# Reading an Antibody Interface on Acylphosphatase

The target is an acylphosphatase from the Terrabacteria group, a small enzyme that cleaves acyl phosphates. The binder is an antibody Fv, a heavy and a light variable domain.

Target sequence: MDDSQESNQQIEATVYGLVQGVGFRATTLDQARALGITGWVRNLPDSTVRVLAQGSAKDLESLIAFLHQGPVGARVDRVAVEWTSIDQKYDTFTIGYRP

Starting design: VH: QVQLQESGPGLVKPSETLSLTCTVSGGSISRGSYFWGWIRQPPGKGLEWIGSILFAGTTFYNPSLKSRVTISVDTSKNQFSLKMNSMTAADTAVYYCARLPGWIIVRPNKRDSDDFGYWGQGTLVTVSS VL: QSALTQPPSVSGAPGQRVAISCTGSSANNLAGRLVHWYQQLPRTAPKLLIYGNDIRPSGVPDRFSGSQSGTSASLVITGLQPEDEADYFCQSLEGSTLAFVFGTGTKVTVL

Computed backbone of the complex, before any changes:
Amino acid sequence: MDDSQESNQQIEATVYGLVQGVGFRATTLDQARALGITGWVRNLPDSTVRVLAQGSAKDLESLIAFLHQGPVGARVDRVAVEWTSIDQKYDTFTIGYRP
Amino acid sequence: QVQLQESGPGLVKPSETLSLTCTVSGGSISRGSYFWGWIRQPPGKGLEWIGSILFAGTTFYNPSLKSRVTISVDTSKNQFSLKMNSMTAADTAVYYCARLPGWIIVRPNKRDSDDFGYWGQGTLVTVSS
Amino acid sequence: QSALTQPPSVSGAPGQRVAISCTGSSANNLAGRLVHWYQQLPRTAPKLLIYGNDIRPSGVPDRFSGSQSGTSASLVITGLQPEDEADYFCQSLEGSTLAFVFGTGTKVTVL
Repeated sequence: MDDSQESNQQIEATVYGLVQGVGFRATTLDQARALGITGWVRNLPDSTVRVLAQGSAKDLESLIAFLHQGPVGARVDRVAVEWTSIDQKYDTFTIGYRP
Repeated sequence: QVQLQESGPGLVKPSETLSLTCTVSGGSISRGSYFWGWIRQPPGKGLEWIGSILFAGTTFYNPSLKSRVTISVDTSKNQFSLKMNSMTAADTAVYYCARLPGWIIVRPNKRDSDDFGYWGQGTLVTVSS
Repeated sequence: QSALTQPPSVSGAPGQRVAISCTGSSANNLAGRLVHWYQQLPRTAPKLLIYGNDIRPSGVPDRFSGSQSGTSASLVITGLQPEDEADYFCQSLEGSTLAFVFGTGTKVTVL
């Protein structure tokens, strides 16, 4: 398995558009769990959705593709993605930083 | 500066398989979240998207071509490739590779558009006996 | 394969304004979608001209502008110049499949 298939990868993504109040976080949770991805999704005060996700590069690519689509009712204007180092390993995927 | 260059045969016999490679220089396929795409243009006609690949191997294909197209990526060589089976005269076209809009890496003081719009010069592929 | 519809040609005199429409089908009607525009000069590869409906990349003159309204998108060239004579293509990303779709293309002729 090459580096692109390792489950030790992380992204941080920001979703811009009409993306809050449309079920974005709930559907992201469903997608992440289906892919075996850990991390979190939350709304930010600037009306964006922020995602931190850990998993294989291939599974993370699938999640990124979903973020560009969004749920029915969303308008995704862009997705900004950064591949980042893991400081903390997550064992589940949750909505919100605080829960 | 990122540059893309197509390579492969310019002549293919009917029913045979086209194989093209796009070599990326001045940047890395394994960095960022870009769509690495193949597009073709028959002489004097419009652009047709063939398919795209992400660096970890996830592919997306034009539904009308999907049954005979395979796109692959080799990040160690900084290349991605097109394989198209069962070529006919209707497949004669200029074939382009490109880094297409998809994912945007947001950086302070950098416009997102500077990460896209890189196309190869194109290579004419003629299908003829 | 479901191409976006563009007029086959438009023309204008130097200094004039031309507009190019880009419309989808009922199934791919561009509402809520980002539209990109490419300029293809004769015998060259396409070049990104506008992305994200209305954003100009570095080096693209401000006489080029894009917009999206309802089910259609538009590229406008003001102050038309002889070097603007080219083919122009719109392009969108089909949201459910991430399939790329190009417009049929518009030849701009400078009279």

Numbering runs sequentially along each chain as shown. The site joins one face of a helix (Ala57, Lys58, Glu61, Ile64, Ala65, His68, Gln69) to neighbouring strand residues from Arg75 to Trp83. It is a mixed surface: greasy patches beside charges such as Glu61, Arg78 and Glu82. Binder residues are always labelled heavy or light.

Structures and outcomes alike come from a structure prediction model, and nothing here has been tested at the bench.

In the starting design, the second heavy loop lies along the helix around Glu61, the third heavy loop reaches the strands, and light Leu98 rests on His68. This design is the first parent.

## Heavy Ala56 to Asp, heavy Ile104 to Gly

Problem: Heavy Ala56 nestles against the target's Ala57, Lys58 and Glu61, and its backbone hydrogen-bonds to Gln5 and Glu61. Heavy Ile104 pairs backbone to backbone with Val81. What happens when the first becomes acidic and the second loses its side chain?

Solution: The variant scores below the parent, which stays. The model offers no pose worth trusting, so the new contacts are unknown. One plausible factor is that Asp brings extra bulk and a negative charge close to Glu61, but the two substitutions cannot be separated.

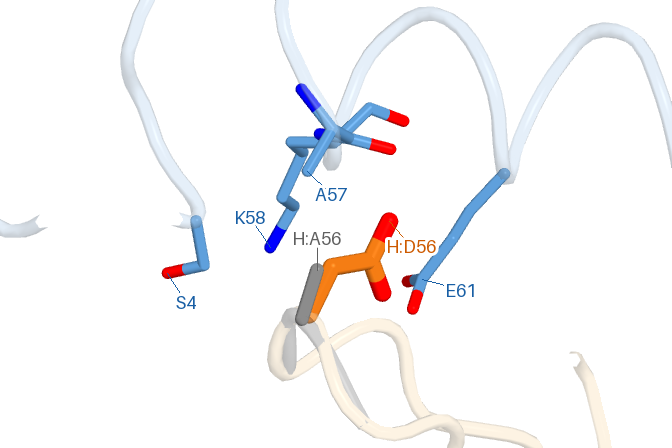
Heavy Ala56 to Asp, laid onto the earlier pose, with the old side chain gray, the new one orange and the target's Ser4, Ala57, Lys58 and Glu61 blue. The close-ups each come from a single predicted structure, whose polar contacts are dashed; only those that persist from model to model count as bonds in the text.

## Heavy Val106 to Ala

Problem: Heavy Val106, in the third heavy loop, rests on the target's Ala80. Ala is also nonpolar, but smaller. Is the lost bulk missed?

Solution: The variant scores above the parent and replaces it. Heavy Ala106 now touches Tyr16, while the backbone hydrogen bond from heavy Phe55 to Glu61 disappears. The smaller side chain may let the loop settle better, though this exchange of contacts does not itself explain the gain.

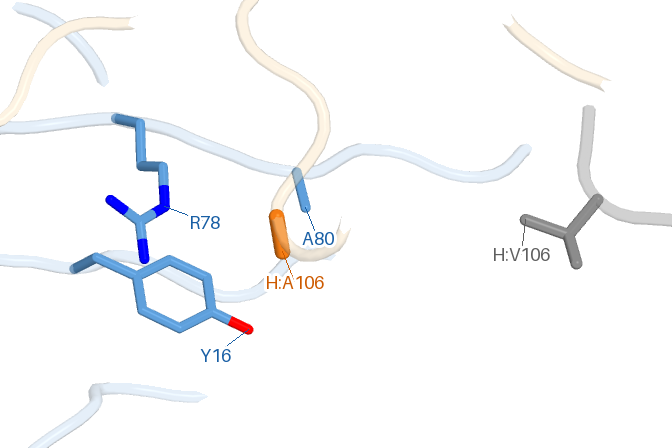
Heavy Val106 to Ala, with the old binder laid onto the new pose and the target's Tyr16, Arg78 and Ala80 shown.

## Heavy Ala56 to Ser, light Leu98 to Asn

Problem: In the new parent, heavy Ala56 still sits on Ala57 and Glu61 and keeps its backbone hydrogen bond to Glu61. Light Leu98 covers Ala65 and His68. Can both positions accept a polar side chain?

Solution: The modelled interface deteriorates sharply, and the parent is kept. No reliable pose emerges. Asn is probably a poor replacement for a greasy residue facing Ala65, but the share owed to Ser remains open.

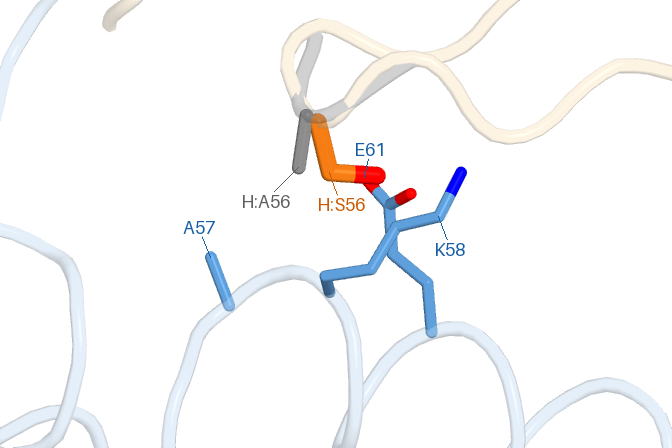
Heavy Ala56 to Ser, laid onto the earlier pose, beside the target's Ala57, Lys58 and Glu61.

## Heavy Ala56 to Lys, light Gly32 to Asp

Problem: Heavy Ala56 has the same contacts as before, and light Gly32 only grazes the target's Asp77 and Arg78. Lys could be drawn to Glu61, and Asp to Arg78. Do the opposite charges help?

Solution: This variant lands far below the parent, which is retained. The pose is too uncertain to show whether either attraction forms. Each new charge also has a like charge nearby, Lys58 for Lys and Asp77 for Asp, which may cancel the benefit.

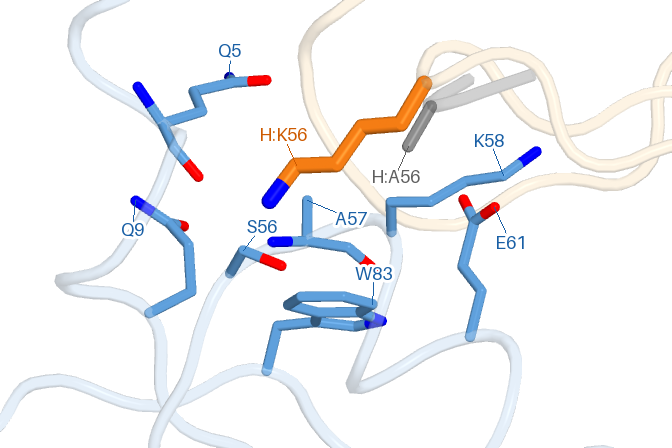
Heavy Ala56 to Lys, laid onto the earlier pose, with the target's Gln5, Gln9, Ser56, Ala57, Lys58, Glu61 and Trp83.

## Heavy Phe60 to Val, heavy Ile105 to Val

Problem: Heavy Phe60 leans on the target's Ala65, and heavy Ile105 lies at the edge of Ala80. Both substitutions stay hydrophobic but trim the side chain. Is greasiness enough, or does size matter?

Solution: The score drops far below the parent's, so neither substitution is carried forward. The model gives no dependable pose. Lost nonpolar surface is a reasonable suspect, chiefly at Phe60, where the trim is larger, but the pair hides which change matters.

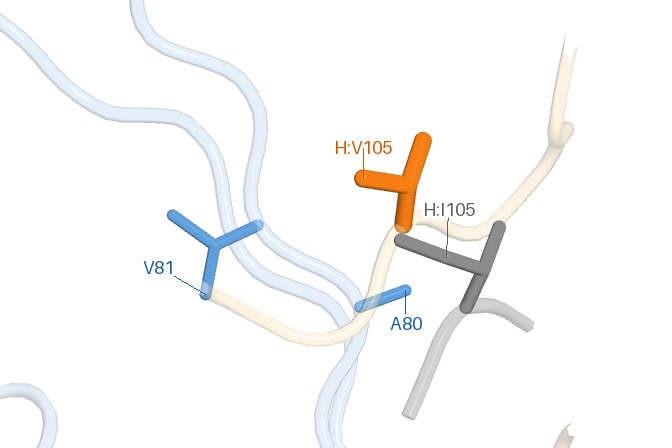
Heavy Ile105 to Val near the target's Ala80 and Val81.

## Heavy Thr58 to Asn, heavy Trp103 to Tyr

Problem: Heavy Thr58 holds Glu61 through both backbone and side-chain hydrogen bonds. Heavy Trp103 spreads over Ile64, His68 and Val81. Can another polar residue and a smaller aromatic do the same jobs?

Solution: They do not in this model: the variant scores far below the parent, which remains in place. With no credible pose, the fate of those contacts is unknown. Tyr offers less nonpolar surface than Trp, a likely handicap against Ile64 and Val81, though Asn may contribute too.

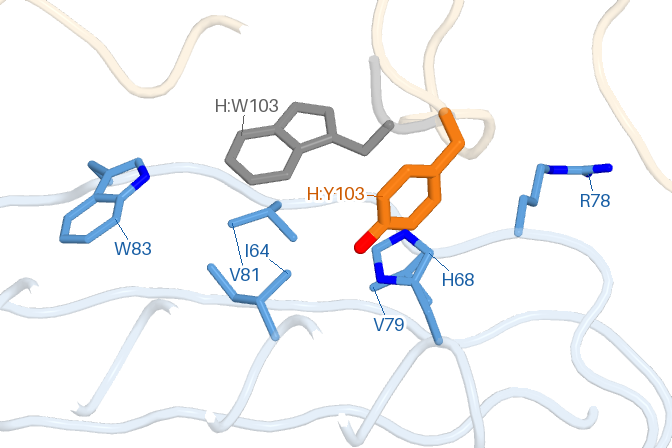
Heavy Trp103 to Tyr, laid onto the earlier pose, with the target's Ile64, His68, Arg78, Val79, Val81 and Trp83.

## Heavy Gly57 to Ser

Problem: Heavy Gly57 has only marginal contact with the target's Lys58 and Glu61. Ser adds a small polar side chain, and nothing else changes. Does it find a partner?

Solution: The modelled interface deteriorates greatly, and the parent stands. This time a single substitution accounts for the whole fall. No firm pose shows why; perhaps the loop needs glycine's small size or flexibility here.

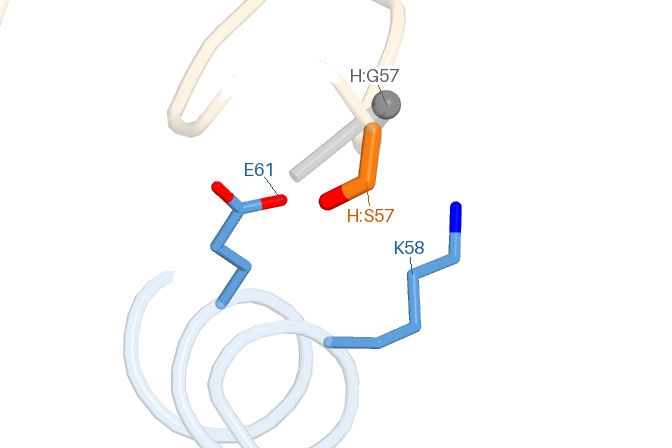
Heavy Gly57 to Ser, laid onto the earlier pose, beside the target's Lys58 and Glu61.

## Light Gly95 to Ala, light Leu98 to Ile

Problem: Light Gly95 skims the target's His68, while light Leu98 sits on Ala65 and His68. One substitution adds a methyl group; the other only reshapes a hydrophobic side chain. Do such quiet changes register?

Solution: They do. The variant scores above the parent and takes its place. Light Ala95 now reaches Val76 and Asp77, and light Ile98 keeps both earlier contacts, while heavy Ile104 lets go of Arg78. The added nonpolar contact at light 95 may help, but the pair shares the credit.

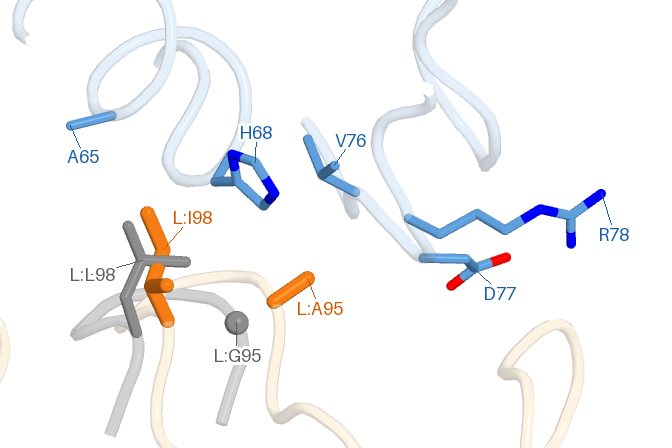
Light Leu98 to Ile and light Gly95 to Ala, with the target's Ala65, His68, Val76, Asp77 and Arg78.

## Heavy Ala56 to Tyr, light Ile98 to Val

Problem: Heavy Ala56 remains against Ala57 and Glu61, with its backbone hydrogen bond to Glu61. Light Ile98 covers Ala65 and His68. Is there room for a large aromatic on one side, and slack for a shorter side chain on the other?

Solution: The variant falls far below the parent, and both substitutions are dropped. The pose cannot be trusted. Tyr is much larger than Ala, so crowding is a fair guess, with the loss at light 98 a possible accomplice.

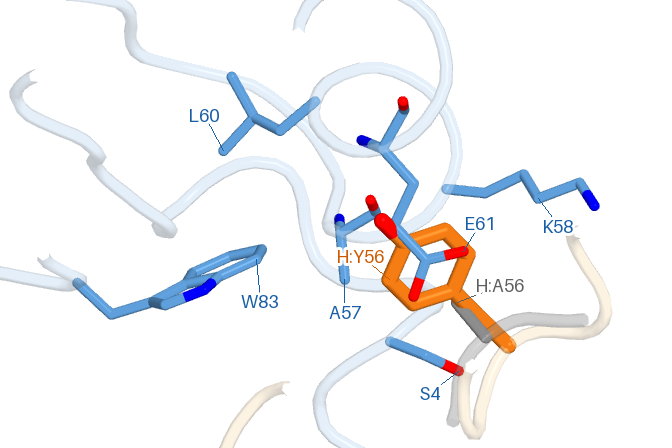
Heavy Ala56 to Tyr, laid onto the earlier pose, with the target's Ser4, Ala57, Lys58, Leu60, Glu61 and Trp83.

## Heavy Arg31 to Leu, heavy Gly57 to Ser

Problem: Heavy Arg31 lies loosely near the target's Asp3, Gln9 and Trp83. It becomes Leu, while heavy Gly57, still at the margin of Lys58 and Glu61, becomes Ser once more. Can a new partner change the result at position 57?

Solution: The score is again far below the parent's, and the parent survives. There is no secure pose. Ser57 alone has already proved costly in the model, so it may explain much of this; losing a positive charge near Asp3 could add to it.

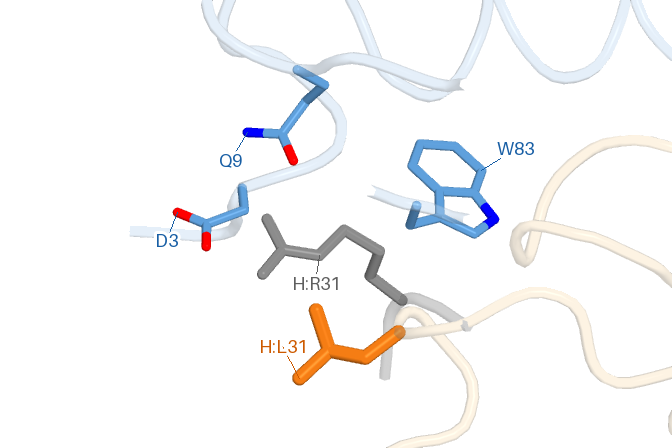
Heavy Arg31 to Leu, laid onto the earlier pose, with the target's Asp3, Gln9 and Trp83.

## Heavy Gly57 to Asn, light Ala95 to Phe

Problem: Heavy Gly57 has the same faint contacts, and light Ala95 rests on the target's Val76 and Asp77. If a methyl group can sit at light 95, what about a full aromatic ring?

Solution: The modelled interface deteriorates badly, so the parent holds. No convincing pose is found. Both new side chains are much larger than the old ones, and excess bulk is the simplest inference, without saying at which position.

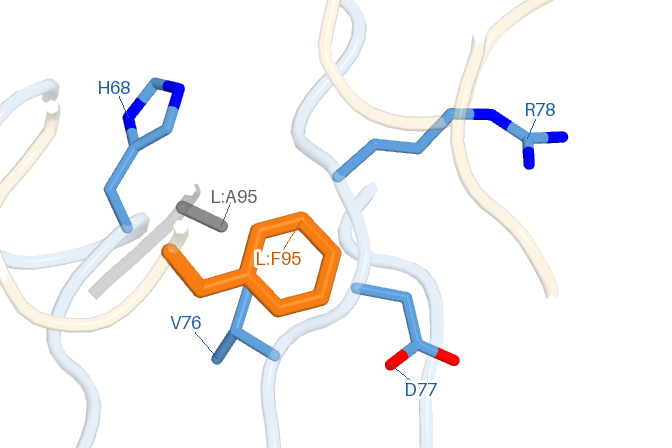
Light Ala95 to Phe, laid onto the earlier pose, with the target's His68, Val76, Asp77 and Arg78.

## Heavy Ser33 to Gly, light Ser96 to Gln

Problem: The side chain of heavy Ser33 hydrogen-bonds to the backbone of the target's Val81. Light Ser96 merely brushes His68 and Gln69. The first substitution gives up a polar group; the second extends one. Which effect prevails?

Solution: The variant scores far above the parent and becomes the new one. Light Gln96 hydrogen-bonds to the backbone of Gln69 and lies against Arg75 and Val76. Heavy Gly33 only grazes Trp83, and heavy Phe60 loses Ala65. The longer polar side chain probably helps, but the contribution of Gly33 is not isolated.

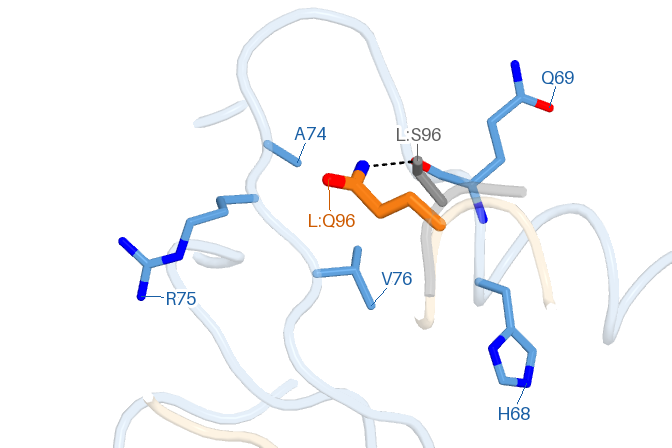
Light Ser96 to Gln, with the target's His68, Gln69, Ala74, Arg75 and Val76.

## Heavy Leu54 to Phe, heavy Arg107 to Leu

Problem: Heavy Leu54 sits on the target's Glu61, and heavy Arg107 has no lasting contact. Both become hydrophobic side chains with something nearby to touch. Does more contact mean a better score?

Solution: Not here: the variant scores far below the parent, which stays. Yet heavy Phe54 touches Glu61 and Ile64, and heavy Leu107 meets Glu82. Elsewhere, heavy Phe60 regains Ala65, heavy Trp103 adds Ala80 and light Gly32 bonds through its backbone to Arg78, while light Gln96 loses Arg75. These contacts do not explain the fall; trading a positive charge for a greasy side chain near Glu82 may be part of it.

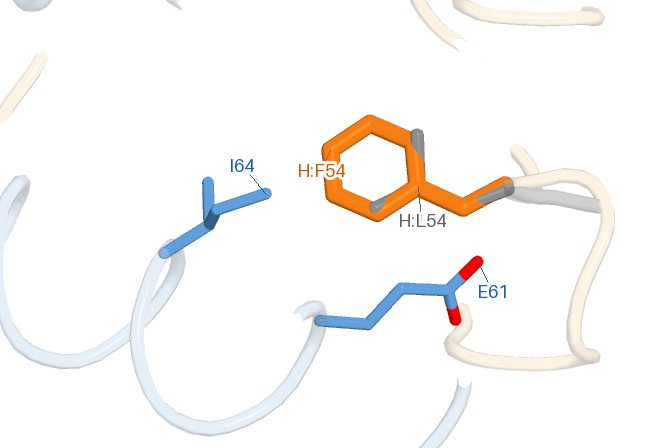
Heavy Leu54 to Phe beside the target's Glu61 and Ile64.

## Heavy Phe55 to Tyr, light Ala95 to Gly

Problem: Heavy Phe55 sits on the target's Ala57 and Trp83 and makes a backbone hydrogen bond to Glu61. Light Ala95 bonds through its backbone to His68 and touches Val76 and Asp77. What do one added hydroxyl and one removed methyl do?

Solution: The score sinks far below the parent's, and the parent is unchanged. Heavy Tyr55 keeps only Ala57. Light Gly95 keeps the backbone bond to His68 but not the other two contacts, and light Gly32 gains a backbone bond to Arg78. Lost nonpolar contact on both chains fits the fall, though the shares are unknown.

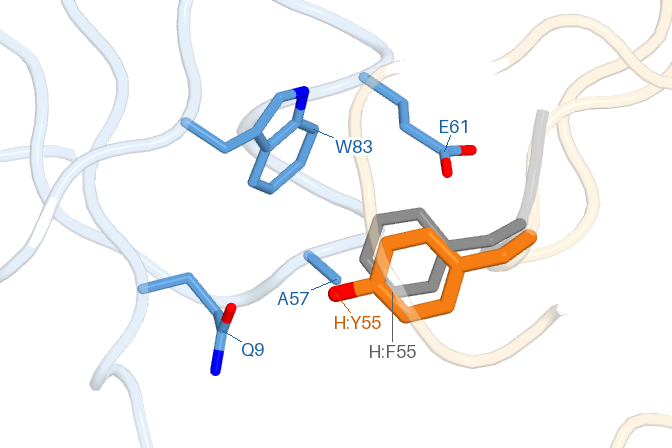
Heavy Phe55 to Tyr, with the target's Gln9, Ala57, Glu61 and Trp83.

## Heavy Gly32 to Tyr, heavy Ile104 to Tyr

Problem: Heavy Gly32 grazes the target's Trp83, and heavy Ile104 grazes Ala80. Two tyrosines offer aromatic surface and hydrogen-bonding groups. Do they strengthen the grip?

Solution: The variant scores far below the parent, although new contacts appear. Heavy Tyr32 hydrogen-bonds to Gln9 and touches it and Trp83; heavy Tyr104 pairs backbone to backbone with Val81; light Gly32 bonds through its backbone to Arg78. The backbone bond from heavy Phe55 to Glu61 is lost. That loss may matter, but the contacts alone do not account for so large a drop.

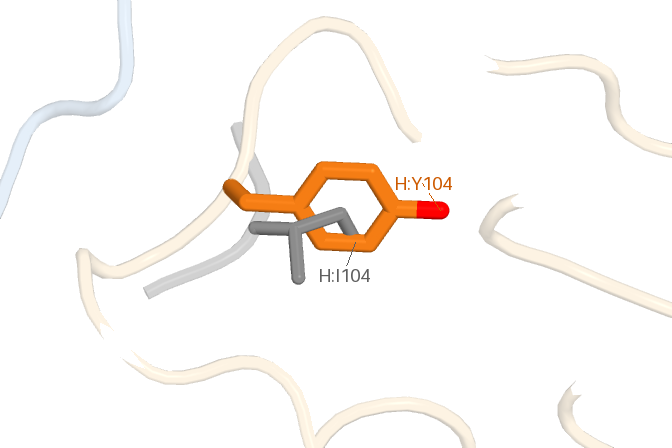
Heavy Ile104 to Tyr, with no target residue close enough to be drawn.

## The best design

The overall best is the parent created by heavy Ser33 to Gly with light Ser96 to Gln. It also carries heavy Val106 to Ala, light Gly95 to Ala and light Leu98 to Ile. It scores far above the starting design, with a confident predicted interface.

Final design: VH: QVQLQESGPGLVKPSETLSLTCTVSGGSISRGGYFWGWIRQPPGKGLEWIGSILFAGTTFYNPSLKSRVTISVDTSKNQFSLKMNSMTAADTAVYYCARLPGWIIARPNKRDSDDFGYWGQGTLVTVSS VL: QSALTQPPSVSGAPGQRVAISCTGSSANNLAGRLVHWYQQLPRTAPKLLIYGNDIRPSGVPDRFSGSQSGTSASLVITGLQPEDEADYFCQSLEAQTIAFVFGTGTKVTVL

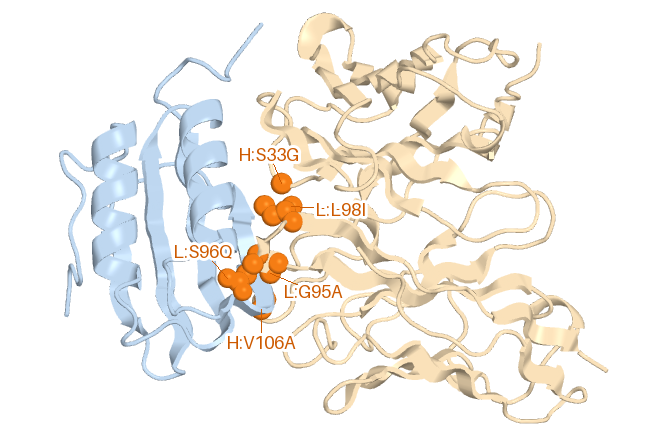
The whole final complex, with the target pale blue, the binder pale orange and the side chains that differ from the start as orange spheres.

## What this target wants from a binder

The predictions favor a compact second heavy loop along the target's helix. Small Ala at heavy 56 outscores Asp, Ser, Lys and Tyr, though each was tried with a companion. Gly at heavy 57 has firmer support, since Ser fails there alone. Around them, the predictions favor keeping Leu54 and Thr58 at Glu61, and Phe55 on Ala57 and Trp83.

In the third heavy loop, broad, aromatic Trp103 suits Ile64, Val81 and His68, and small Ala106 is supported by a variant of its own. Lys110 forms a salt bridge with Glu82, so a positive charge fits there, although no variant tests it.

On the light chain, the favored pattern is a small Ala at 95 beside Val76 and Asp77, a long polar Gln at 96 for Gln69, Arg75 and Val76, and a branched, greasy Ile at 98 against His68. All three arrived in pairs, so their separate worth is uncertain.

What to avoid, on these predictions, is bulk or charge in the tight turn at heavy 56 and 57, and shaving down the large hydrophobic residues. Nor should new contacts be taken as proof of progress: several variants gain them and still score far below the parent.